The target, a bacterial HigA family addiction module antidote protein, poses a mixed chemical problem. An extended N-terminal strand offers backbone hydrogen bonds, while the neighboring helices set hydrophobic side chains among charged ones. An antibody Fv has to cover the greasy surface without leaving buried polar groups unpaired.

Target sequence: MAQQTKAKLDFIHPGEILALDFLEPMKITAYQLSKSIGIQQTRISEVIADKRGITADTALRLSRYFGNSAQFWMNLQVQYDLRIAQEKNADVYAQISTVSVA

Starting Fv: VH: EVQLVQSGAEVKKPGESLKISCKGSGYTSSFDTVGWVRQMPGKGLEWMGDINLMRSVATYSEKFKVQVTISADKSISTAYLQWSSLKASDTAMYYCARTTTSISGNTLTKSFYWGQGTLVTVSS VL: DIVMTQTPLSLSVTPGQPASISCRSSQSLLSSNSKPRLHWYLQKPGQSPQLLIYKLSIRLSGVPDRFSGSGSGTDFTLKISRVEAEDVGVYYCSQDLNGKITFGQGTKVEIK

In silico complex, binder last:
């Protein structure tokens, strides 16, 4: 019988996904990626190191290069941003009351 | 349901060639890496190498680099492990393992699959 | 190659008691942007291996919370807080730093 398991990765910076699920398995360096999509290598390195988020421009370039959707990259960024905000400001958000409607 | 199905058990003689397969089905993602792992009788796990199905680029363990060839046919979601000349010491269980990444709604999921194993027996 | 060394190689445990398996790597498993690249597998008798713990401490779905992984750059531990009969098998640590994988020797866990 085949064995399978799954991990939900709800709290991973998009740069980690880029590095571990795309670049490393495909044997593509940050330099090669930067040349291929026309973004400075330092920006790519910062994304990989979790120092910079993925912008819409970067998502569109990555999607063109890898053949996936730009929405994939943007969804990763949104999930990360929401989780970071919740960890940083949970008390602030908890104080906001849900609107009442008649 | 996602499945990895390996080709059936093999009984071979030294010097013969062999190509075993690992076919995936039920996938909705194309971002796959398929690895091969050897387990000799009564022994532990040994990674032999892997291949990315998108680029068909293989990486090998130094131990196995000149002993086997890893290849893939993306059109049928299948990876292969191949020997040009088997030795008795190649008698082992061979597993394939696959890792995929998918997004459904706002959830990112990594999935890890192992095939059922292919027993290869090489004896004269 | 990064050498992964497990201790003990065999462990016999009374049901309900804790178990602890150590794994040591010959070099740091830290990458620049994530937790250590250290994983734990279980191979139950007659079955294919299955991943239990991904990158130090992330449990896979369906893995009971009695399993936990911890450690630092070269020294890692898998703990089972209360061993059950279904936990028998051989446990392997592995690393995948730099695109090449090595496994520890395995730790056989049995119920006594």
């Amino acid at each position: 019988m085949a064995q399978q398991t799954k991990a939900k990765l709800d709290f991973i910076h998009p740069g980690e996904i880029l590095a571990l699920d795309f670049l490393e398995p495909m044997k593509i360096t940050a330099y090669q990626l930067s040349k291929s999509i026309g973004i400075q290598q330092t920006r790519i390195s910062e994304v990989i190191a979790d120092k910079r988020g993925i912008t819409a421009d970067t998502a569109l370039r990555l999607s063109r290069y890898f053949g996936n959707s730009a929405q994939f990259w943007m969804n990763l960024q949104v999930q990360y941003d929401l989780r970071i905000a919740q960890e940083k400001n949970a008390d602030v958000y908890a104080q906001i009351s849900t609107v009442s409607v008649a | 349901e996602v499945q990895l199905v390996q080709s059936g058990a093999e009984v071979k003689k030294p010097g013969e060639s062999l190509k075993i397969s690992c076919k995936g089905s039920g996938y909705t993602s194309s971002f796959d890496t398929v690895g091969w792992v050897r387990q000799m009788p009564g022994k532990g796990l040994e990674w032999m190498g892997d291949i990315n199905l998108m680029r068909s680029v293989a990486t090998y363990s130094e131990k196995f680099k000149v002993q086997v060839t890893i290849s893939a046919d993306k059109s049928i979601s299948t990876a292969y492990l191949q020997w040009s000349s088997l030795k008795a010491s190649d008698t082992a269980m061979y597993y394939c393992a696959r890792t995929t990444t998918s997004i459904s709604g706002n959830t990112l999921t990594k999935s890890f699959y192992w095939g059922q194993g292919t027993l290869v027996t090489v004896s004269s | 190659d990064i050498v992964m060394t497990q201790t003990p190689l065999s462990l016999s445990v009374t049901p309900g008691q804790p178990a602890s398996i150590s794994c040591r790597s010959s070099q740091s498993l830290l990458s620049s942007n994530s937790k250590p690249r250290l994983h734990w597998y279980l191979q139950k008798p007659g079955q294919s291996p299955q991943l239990l713990i991904y990158k130090l401490s992330i449990r896979l779905s369906g893995v009971p919370d009695r399993f936990s992984g911890s450690g630092s750059g070269t020294d890692f531990t898998l703990k089972i807080s209360r061993v059950e009969a279904e936990d028998v098998g051989v446990y392997y640590c592995s690393q995948d730093l730099n695109g090449k994988i090595t496994f520890g020797q395995g730790t056989k866990v049995e119920i006594k």

All structures and binding outcomes here are computational predictions, not measurements. Residues are numbered sequentially along each chain, not by an antibody scheme. Each design is made from, and compared with, the baseline: the best design so far.

## Design 1: heavy-chain 108

What does heavy-chain Leu108Asp do in CDR-H3? It is predicted to destabilize the complex greatly. Leucine lies against target Leu9, Ile17 and Leu76 and pairs its backbone with Leu9. Aspartate yields no reliable pose, probably because this greasy patch cannot compensate a buried charge.

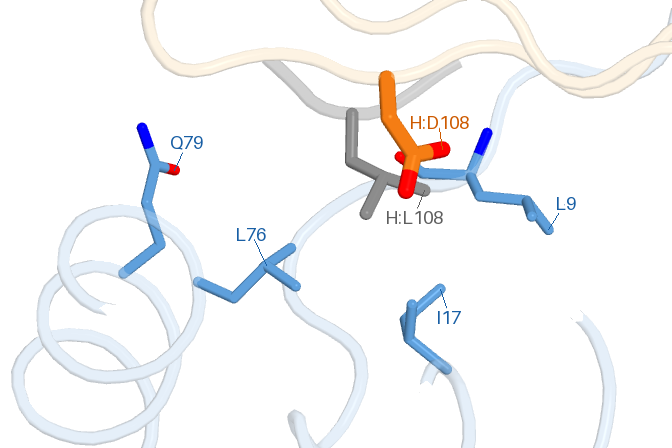
Heavy-chain Leu108Asp, old side chain gray and new orange, with target Leu9, Ile17, Leu76 and Gln79 in blue. Each close-up shows one of several predicted models, with close polar atoms joined by dashes; the text follows the consensus of the predictions, so the two can differ.

## Design 2: heavy-chain 52

How does heavy-chain Asn52Met fare in CDR-H2? It ranks worse. Asparagine rests against target Met26, whereas the methionine variant cannot be placed confidently. A short polar side chain may fit better here, despite the hydrophobic neighbor.

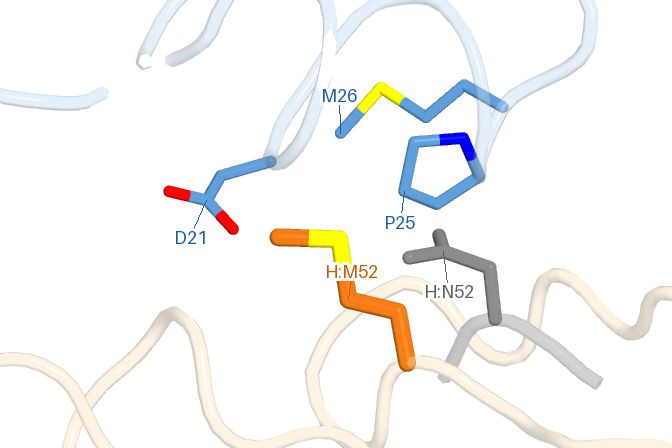
Heavy-chain Asn52Met with target Asp21, Pro25 and Met26.

## Design 3: heavy-chain 101

What follows from heavy-chain Thr101Arg in CDR-H3? Predicted affinity rises, and this becomes the baseline. Threonine hydrogen-bonds to target Asp21. Arginine forms a salt bridge there and also reaches target Pro25 and the Leu20 backbone, so both charge and length plausibly help. Nearby, heavy-chain Asp50 gains a salt bridge to target Lys27 and heavy-chain Asn52 bonds to the target's Pro25 backbone, though some CDR-H2 packing disappears.

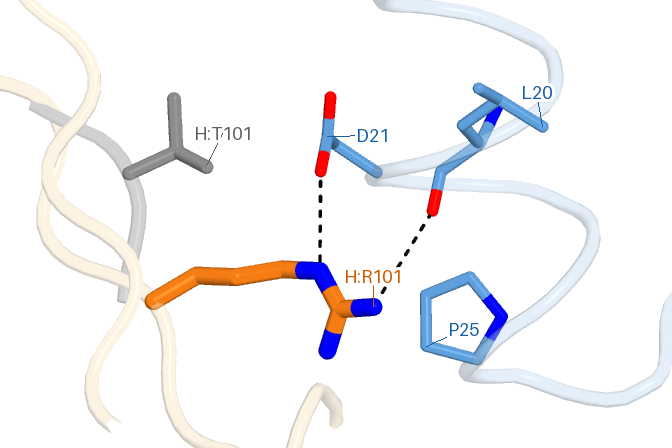
Heavy-chain Thr101Arg with target Leu20, Asp21 and Pro25.

## Design 4: heavy-chain 57

Does heavy-chain Val57Thr in CDR-H2 matter? It is computed to be highly unfavorable. Valine leans on target Lys27; with threonine, no dependable pose emerges. The two are similar in shape, which suggests that a hydroxyl poorly replaces a methyl beside the lysine's hydrocarbon stem.

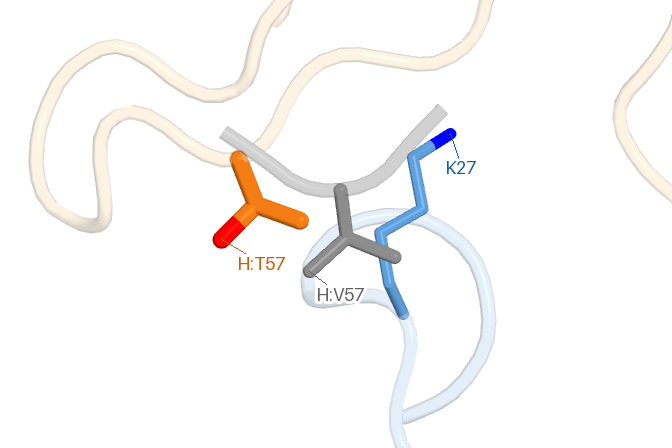
Heavy-chain Val57Thr with target Lys27.

## Design 5: heavy-chain 106

What happens with heavy-chain Asn106His in CDR-H3? Predicted affinity falls. Asparagine only grazes target Asn75 and Gln79, while histidine settles against Gln79. However, heavy-chain Arg101 loses target Leu20 and Pro25, and heavy-chain Thr59 loses its hydrogen bond to target Lys27. Those losses may outweigh the local gain.

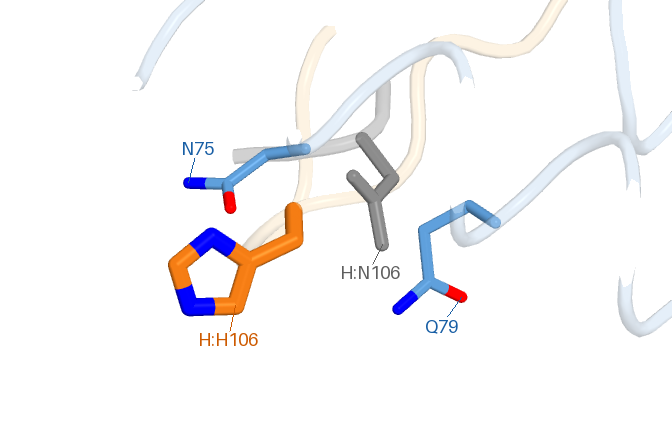
Heavy-chain Asn106His with target Asn75 and Gln79.

## Design 6: heavy-chain 103

How does heavy-chain Ile103Phe in CDR-H3 compare? It is predicted to stabilize the complex and is carried forward. Phenylalanine keeps isoleucine's contacts with target Phe22 and Phe72 and adds Ile17, while heavy-chain Asn106 now meets target Gln79. The ring probably fills this aromatic patch more completely.

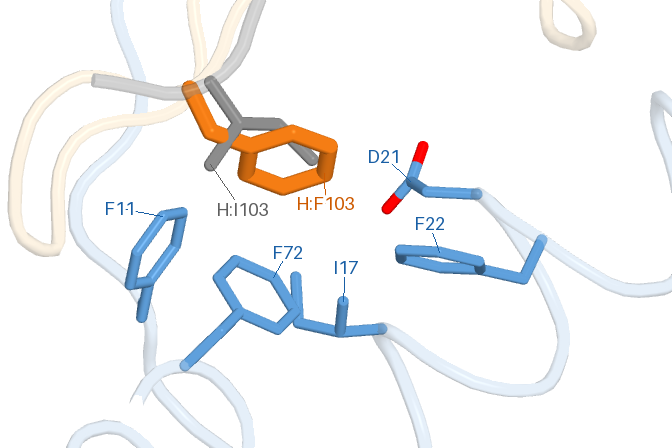
Heavy-chain Ile103Phe with target Phe11, Ile17, Asp21, Phe22 and Phe72.

## Design 7: heavy-chain 111 and 112

What do heavy-chain Ser111Asp and Phe112Trp do together in CDR-H3? The design ranks far worse. In the baseline, the serine brushes target Thr5 and Lys6, and the phenylalanine's backbone pairs with Thr5. The variant has no reliable pose. Added charge or bulk might disturb the pairing, but their effects cannot be separated.

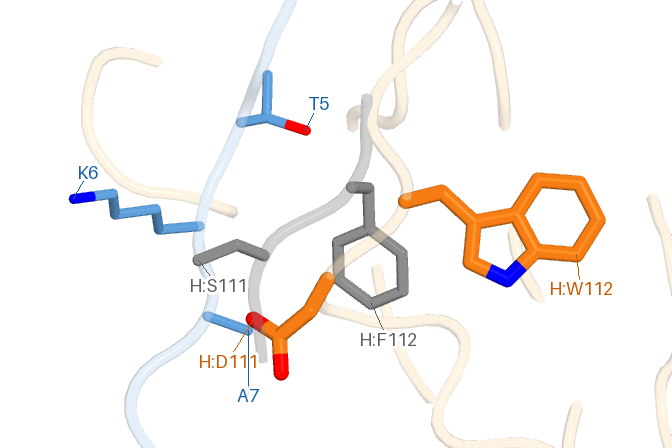
Heavy-chain Ser111Asp and Phe112Trp laid onto the baseline pose, with target Thr5, Lys6 and Ala7.

## Design 8: heavy-chain 30 and 112

What about heavy-chain Ser30Asp in CDR-H1 with heavy-chain Phe112Leu? Predicted affinity falls sharply. Aspartate sits against target Met26, which serine only skimmed, but leucine loses the backbone bond to target Thr5. The pose moves, and heavy-chain Leu108 loses its backbone bond to target Leu9. Disrupted strand pairing is a likely cause, though neither change is isolated.

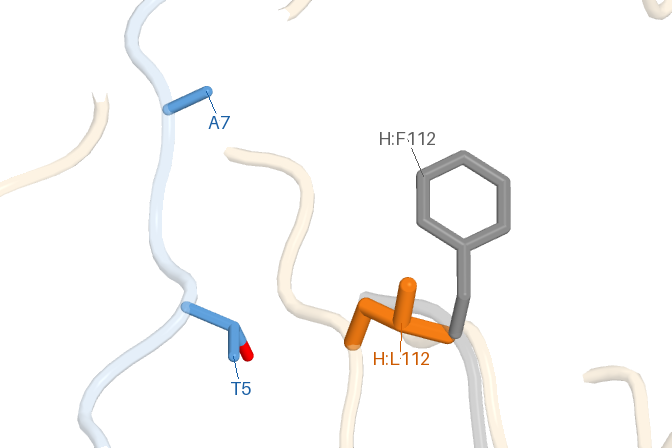
Heavy-chain Phe112Leu with target Thr5 and Ala7.

## Design 9: heavy-chain 57 and 108

How do heavy-chain Val57Tyr and Leu108Tyr fare? The pair is computed to be unfavorable. Heavy-chain Tyr108 keeps the backbone bond to target Leu9, reaches target Ile17, Phe72 and Leu76, and hydrogen-bonds to Asp21. Meanwhile, target Lys27 loses both the valine's packing and its salt bridge with heavy-chain Asp50. Gains in one loop apparently fail to offset losses elsewhere.

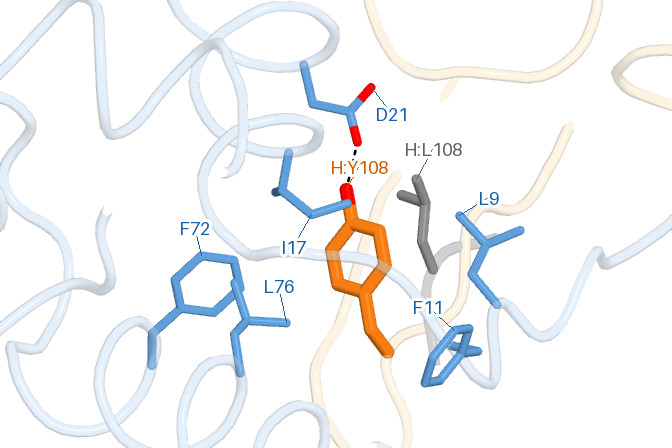
Heavy-chain Leu108Tyr with target Leu9, Phe11, Ile17, Asp21, Phe72 and Leu76.

## Design 10: heavy-chain 109

What is the effect of heavy-chain Thr109Ala in CDR-H3? It is predicted to be harmful. Threonine touches target Lys6 and Lys8, but alanine reaches only Lys8. The binder shifts, and heavy-chain Arg101, Phe103 and Asn106 give up contacts, suggesting that threonine helps position the loop.

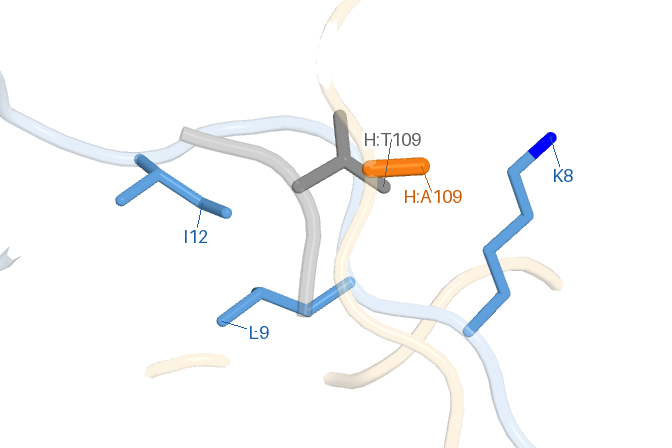
Heavy-chain Thr109Ala with target Lys8, Leu9 and Ile12, the old binder laid onto the new pose.

## Design 11: heavy-chain 52

Where does heavy-chain Asn52Leu place? It ranks worse. Leucine lies against target Pro25 and Met26 but cannot reproduce asparagine's hydrogen bond to the Pro25 backbone. Heavy-chain Phe31, Thr33 and Arg101 also lose packing. As with methionine, a larger nonpolar group seems a poor substitute for the amide.

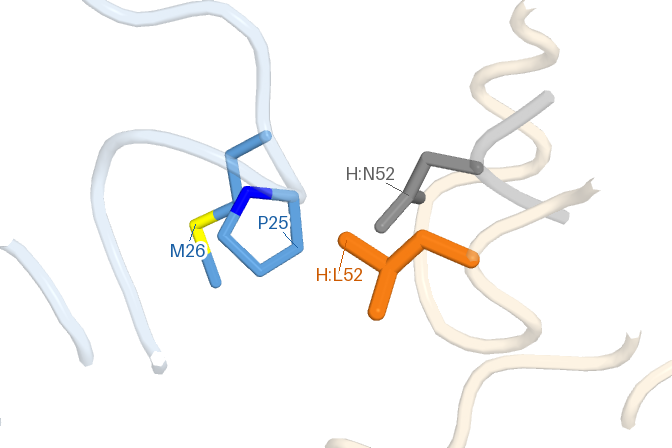
Heavy-chain Asn52Leu with target Pro25 and Met26.

## Design 12: heavy-chain 111

What does heavy-chain Ser111Gln do? It is predicted to be harmless, ranking about the same, and the baseline stays. The pose shifts, and faint contact with target Thr5 and Lys6 gives way to faint contact with Ala7 and Lys8. Neither side chain appears to contribute much.

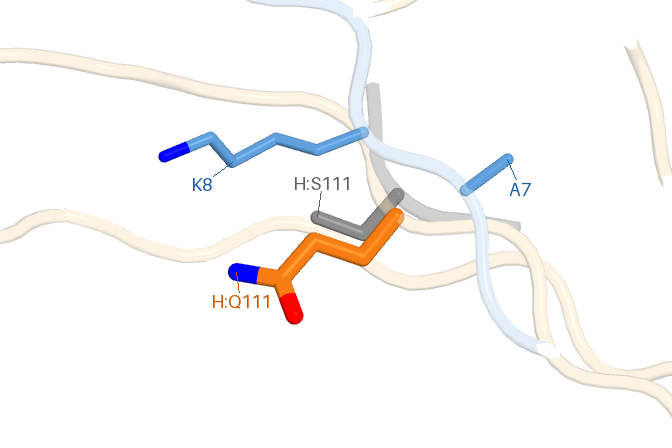
Heavy-chain Ser111Gln with target Ala7 and Lys8, the old binder laid onto the new pose.

## Design 13: heavy-chain 111 and light-chain 60

How does heavy-chain Ser111Tyr combine with light-chain Leu60Met in CDR-L2? The pair is predicted to destabilize the complex severely. The leucine lies along target Thr5, Lys6 and Ala7, the same stretch that the serine skims. No trustworthy pose results, so crowding around this strand is only a possibility.

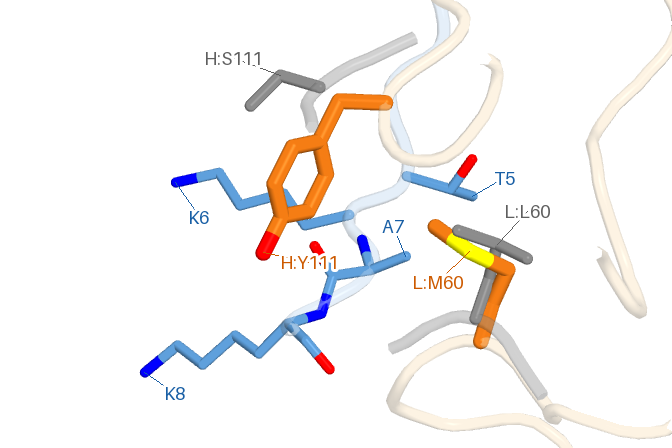
Heavy-chain Ser111Tyr and light-chain Leu60Met laid onto the baseline pose, with target Thr5 through Lys8.

## Design 14: heavy-chain 110

What comes of heavy-chain Lys110Val in CDR-H3? It is computed to be favorable and joins the baseline. Valine keeps the backbone pairing with target Ala7 but gives up lysine's salt bridge to target Asp21. The contacts do not readily explain the gain. Valine's preference for strands may help, and heavy-chain Arg101 already offers that aspartate a partner.

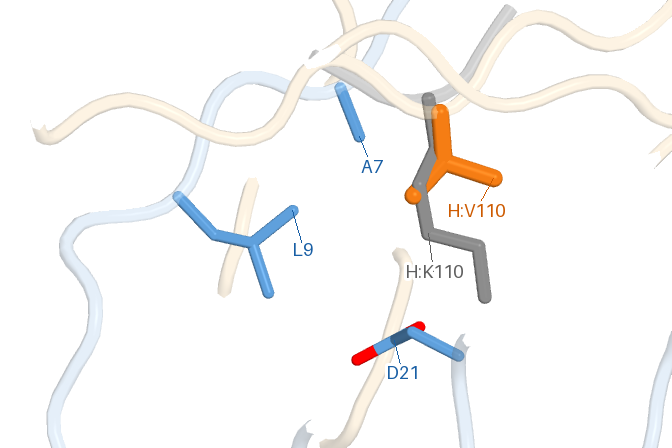
Heavy-chain Lys110Val with target Ala7, Leu9 and Asp21.

## Design 15: heavy-chain 106 and 109

How do heavy-chain Asn106Gly and Thr109Val compare with the baseline? Predicted affinity falls steeply. Glycine loses asparagine's packing against target Phe11 and Gln79, while valine preserves contact with target Lys6. Other contacts appear, leaving the size of the drop unexplained; glycine may make the loop too flexible.

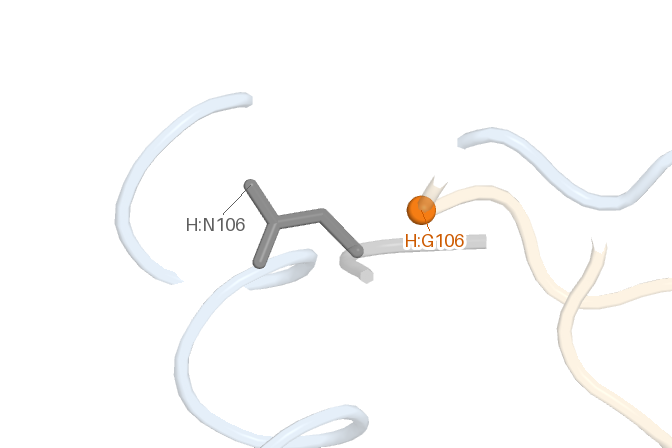
Heavy-chain Asn106Gly, the old binder laid onto the new pose, with no target residue near enough to draw.

## Design 16: heavy-chain 57 and 112

What follows from heavy-chain Val57Trp with Phe112Thr? They are predicted to be very harmful. The original residues touch target Lys27 and pair with target Thr5, respectively, and the variant cannot be placed with confidence. Either change, or both, could be responsible.

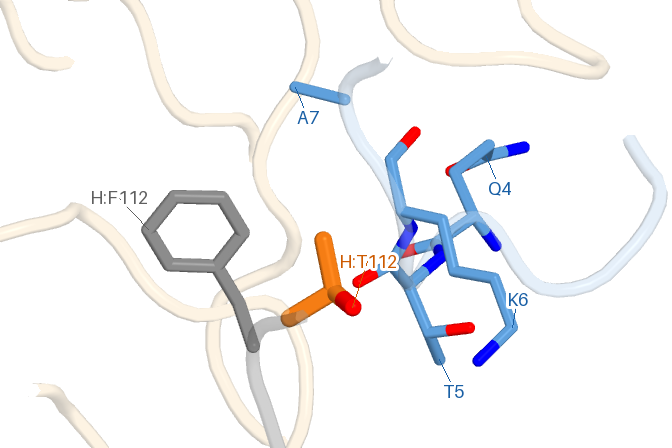
Heavy-chain Phe112Thr laid onto the baseline pose, with target Gln4 through Ala7.

## Design 17: heavy-chain 30 and light-chain 60

What happens when heavy-chain Ser30Pro accompanies light-chain Leu60Ala? The design ranks better and becomes the baseline. Proline, like serine, scarcely reaches target Met26. Alanine meets target Gln3 where leucine covered Thr5 through Ala7, and light-chain Ser61 gains contact with target Gln4. The smaller side chain may let the strand reseat, or proline may stiffen CDR-H1; neither can be credited alone.

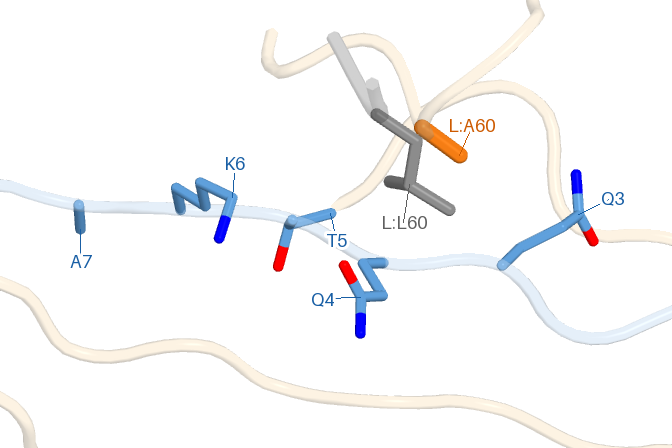
Light-chain Leu60Ala with target Gln3 through Ala7.

## What this target wants

Design 17 is the best overall and ranks far better than the start. It carries heavy-chain Ser30Pro, Thr101Arg, Ile103Phe and Lys110Val, plus light-chain Leu60Ala.

Final Fv: VH: EVQLVQSGAEVKKPGESLKISCKGSGYTSPFDTVGWVRQMPGKGLEWMGDINLMRSVATYSEKFKVQVTISADKSISTAYLQWSSLKASDTAMYYCARTTRSFSGNTLTVSFYWGQGTLVTVSS VL: DIVMTQTPLSLSVTPGQPASISCRSSQSLLSSNSKPRLHWYLQKPGQSPQLLIYKLSIRASGVPDRFSGSGSGTDFTLKISRVEAEDVGVYYCSQDLNGKITFGQGTKVEIK

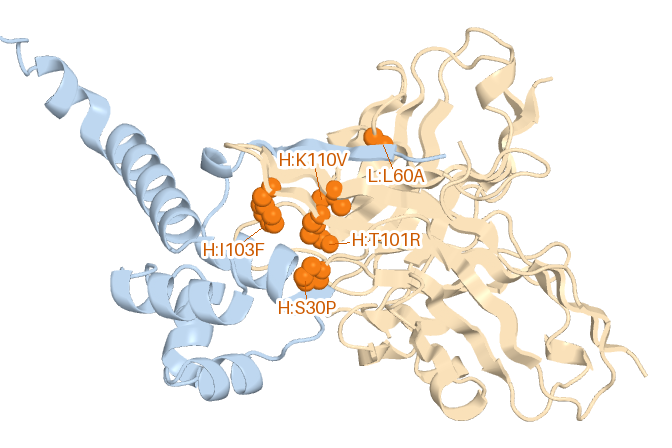
The final complex, target pale blue and binder pale orange, with side chains that differ from the start as orange spheres.

The predictions favor a CDR-H3 that pairs with the target's N-terminal segment. In the confidently modelled final interface, the backbones of heavy-chain Asn106, Leu108, Val110 and Phe112 bond to target Leu9, Ala7, Thr5 and Gln3. Earlier models place this pairing two residues along, so the register is less certain than the pairing itself. Along this heavy-chain stretch, the preferred side chains are asparagine at 106, leucine at 108, threonine at 109 and valine at 110.

Against the helices, the predictions favor a long cation at heavy-chain 101 for target Asp21, and an aromatic ring at heavy-chain 103 for target Ile17, Phe22 and Phe72. They also favor a small amide at heavy-chain 52 for the target's Pro25 backbone, and a compact nonpolar group at heavy-chain 57 beside target Lys27. Light-chain Arg37 and Lys55, never varied, supply salt bridges to target Glu24 and Glu16.

On the heavy chain, the predictions argue against aspartate at 108, threonine at 57, histidine at 106, alanine at 109 and larger hydrophobic residues at 52. Every design replacing heavy-chain Phe112 also ranks far worse, although each carries a second change. Added local contact is a poor guide when it comes at the expense of hydrogen bonds and packing elsewhere.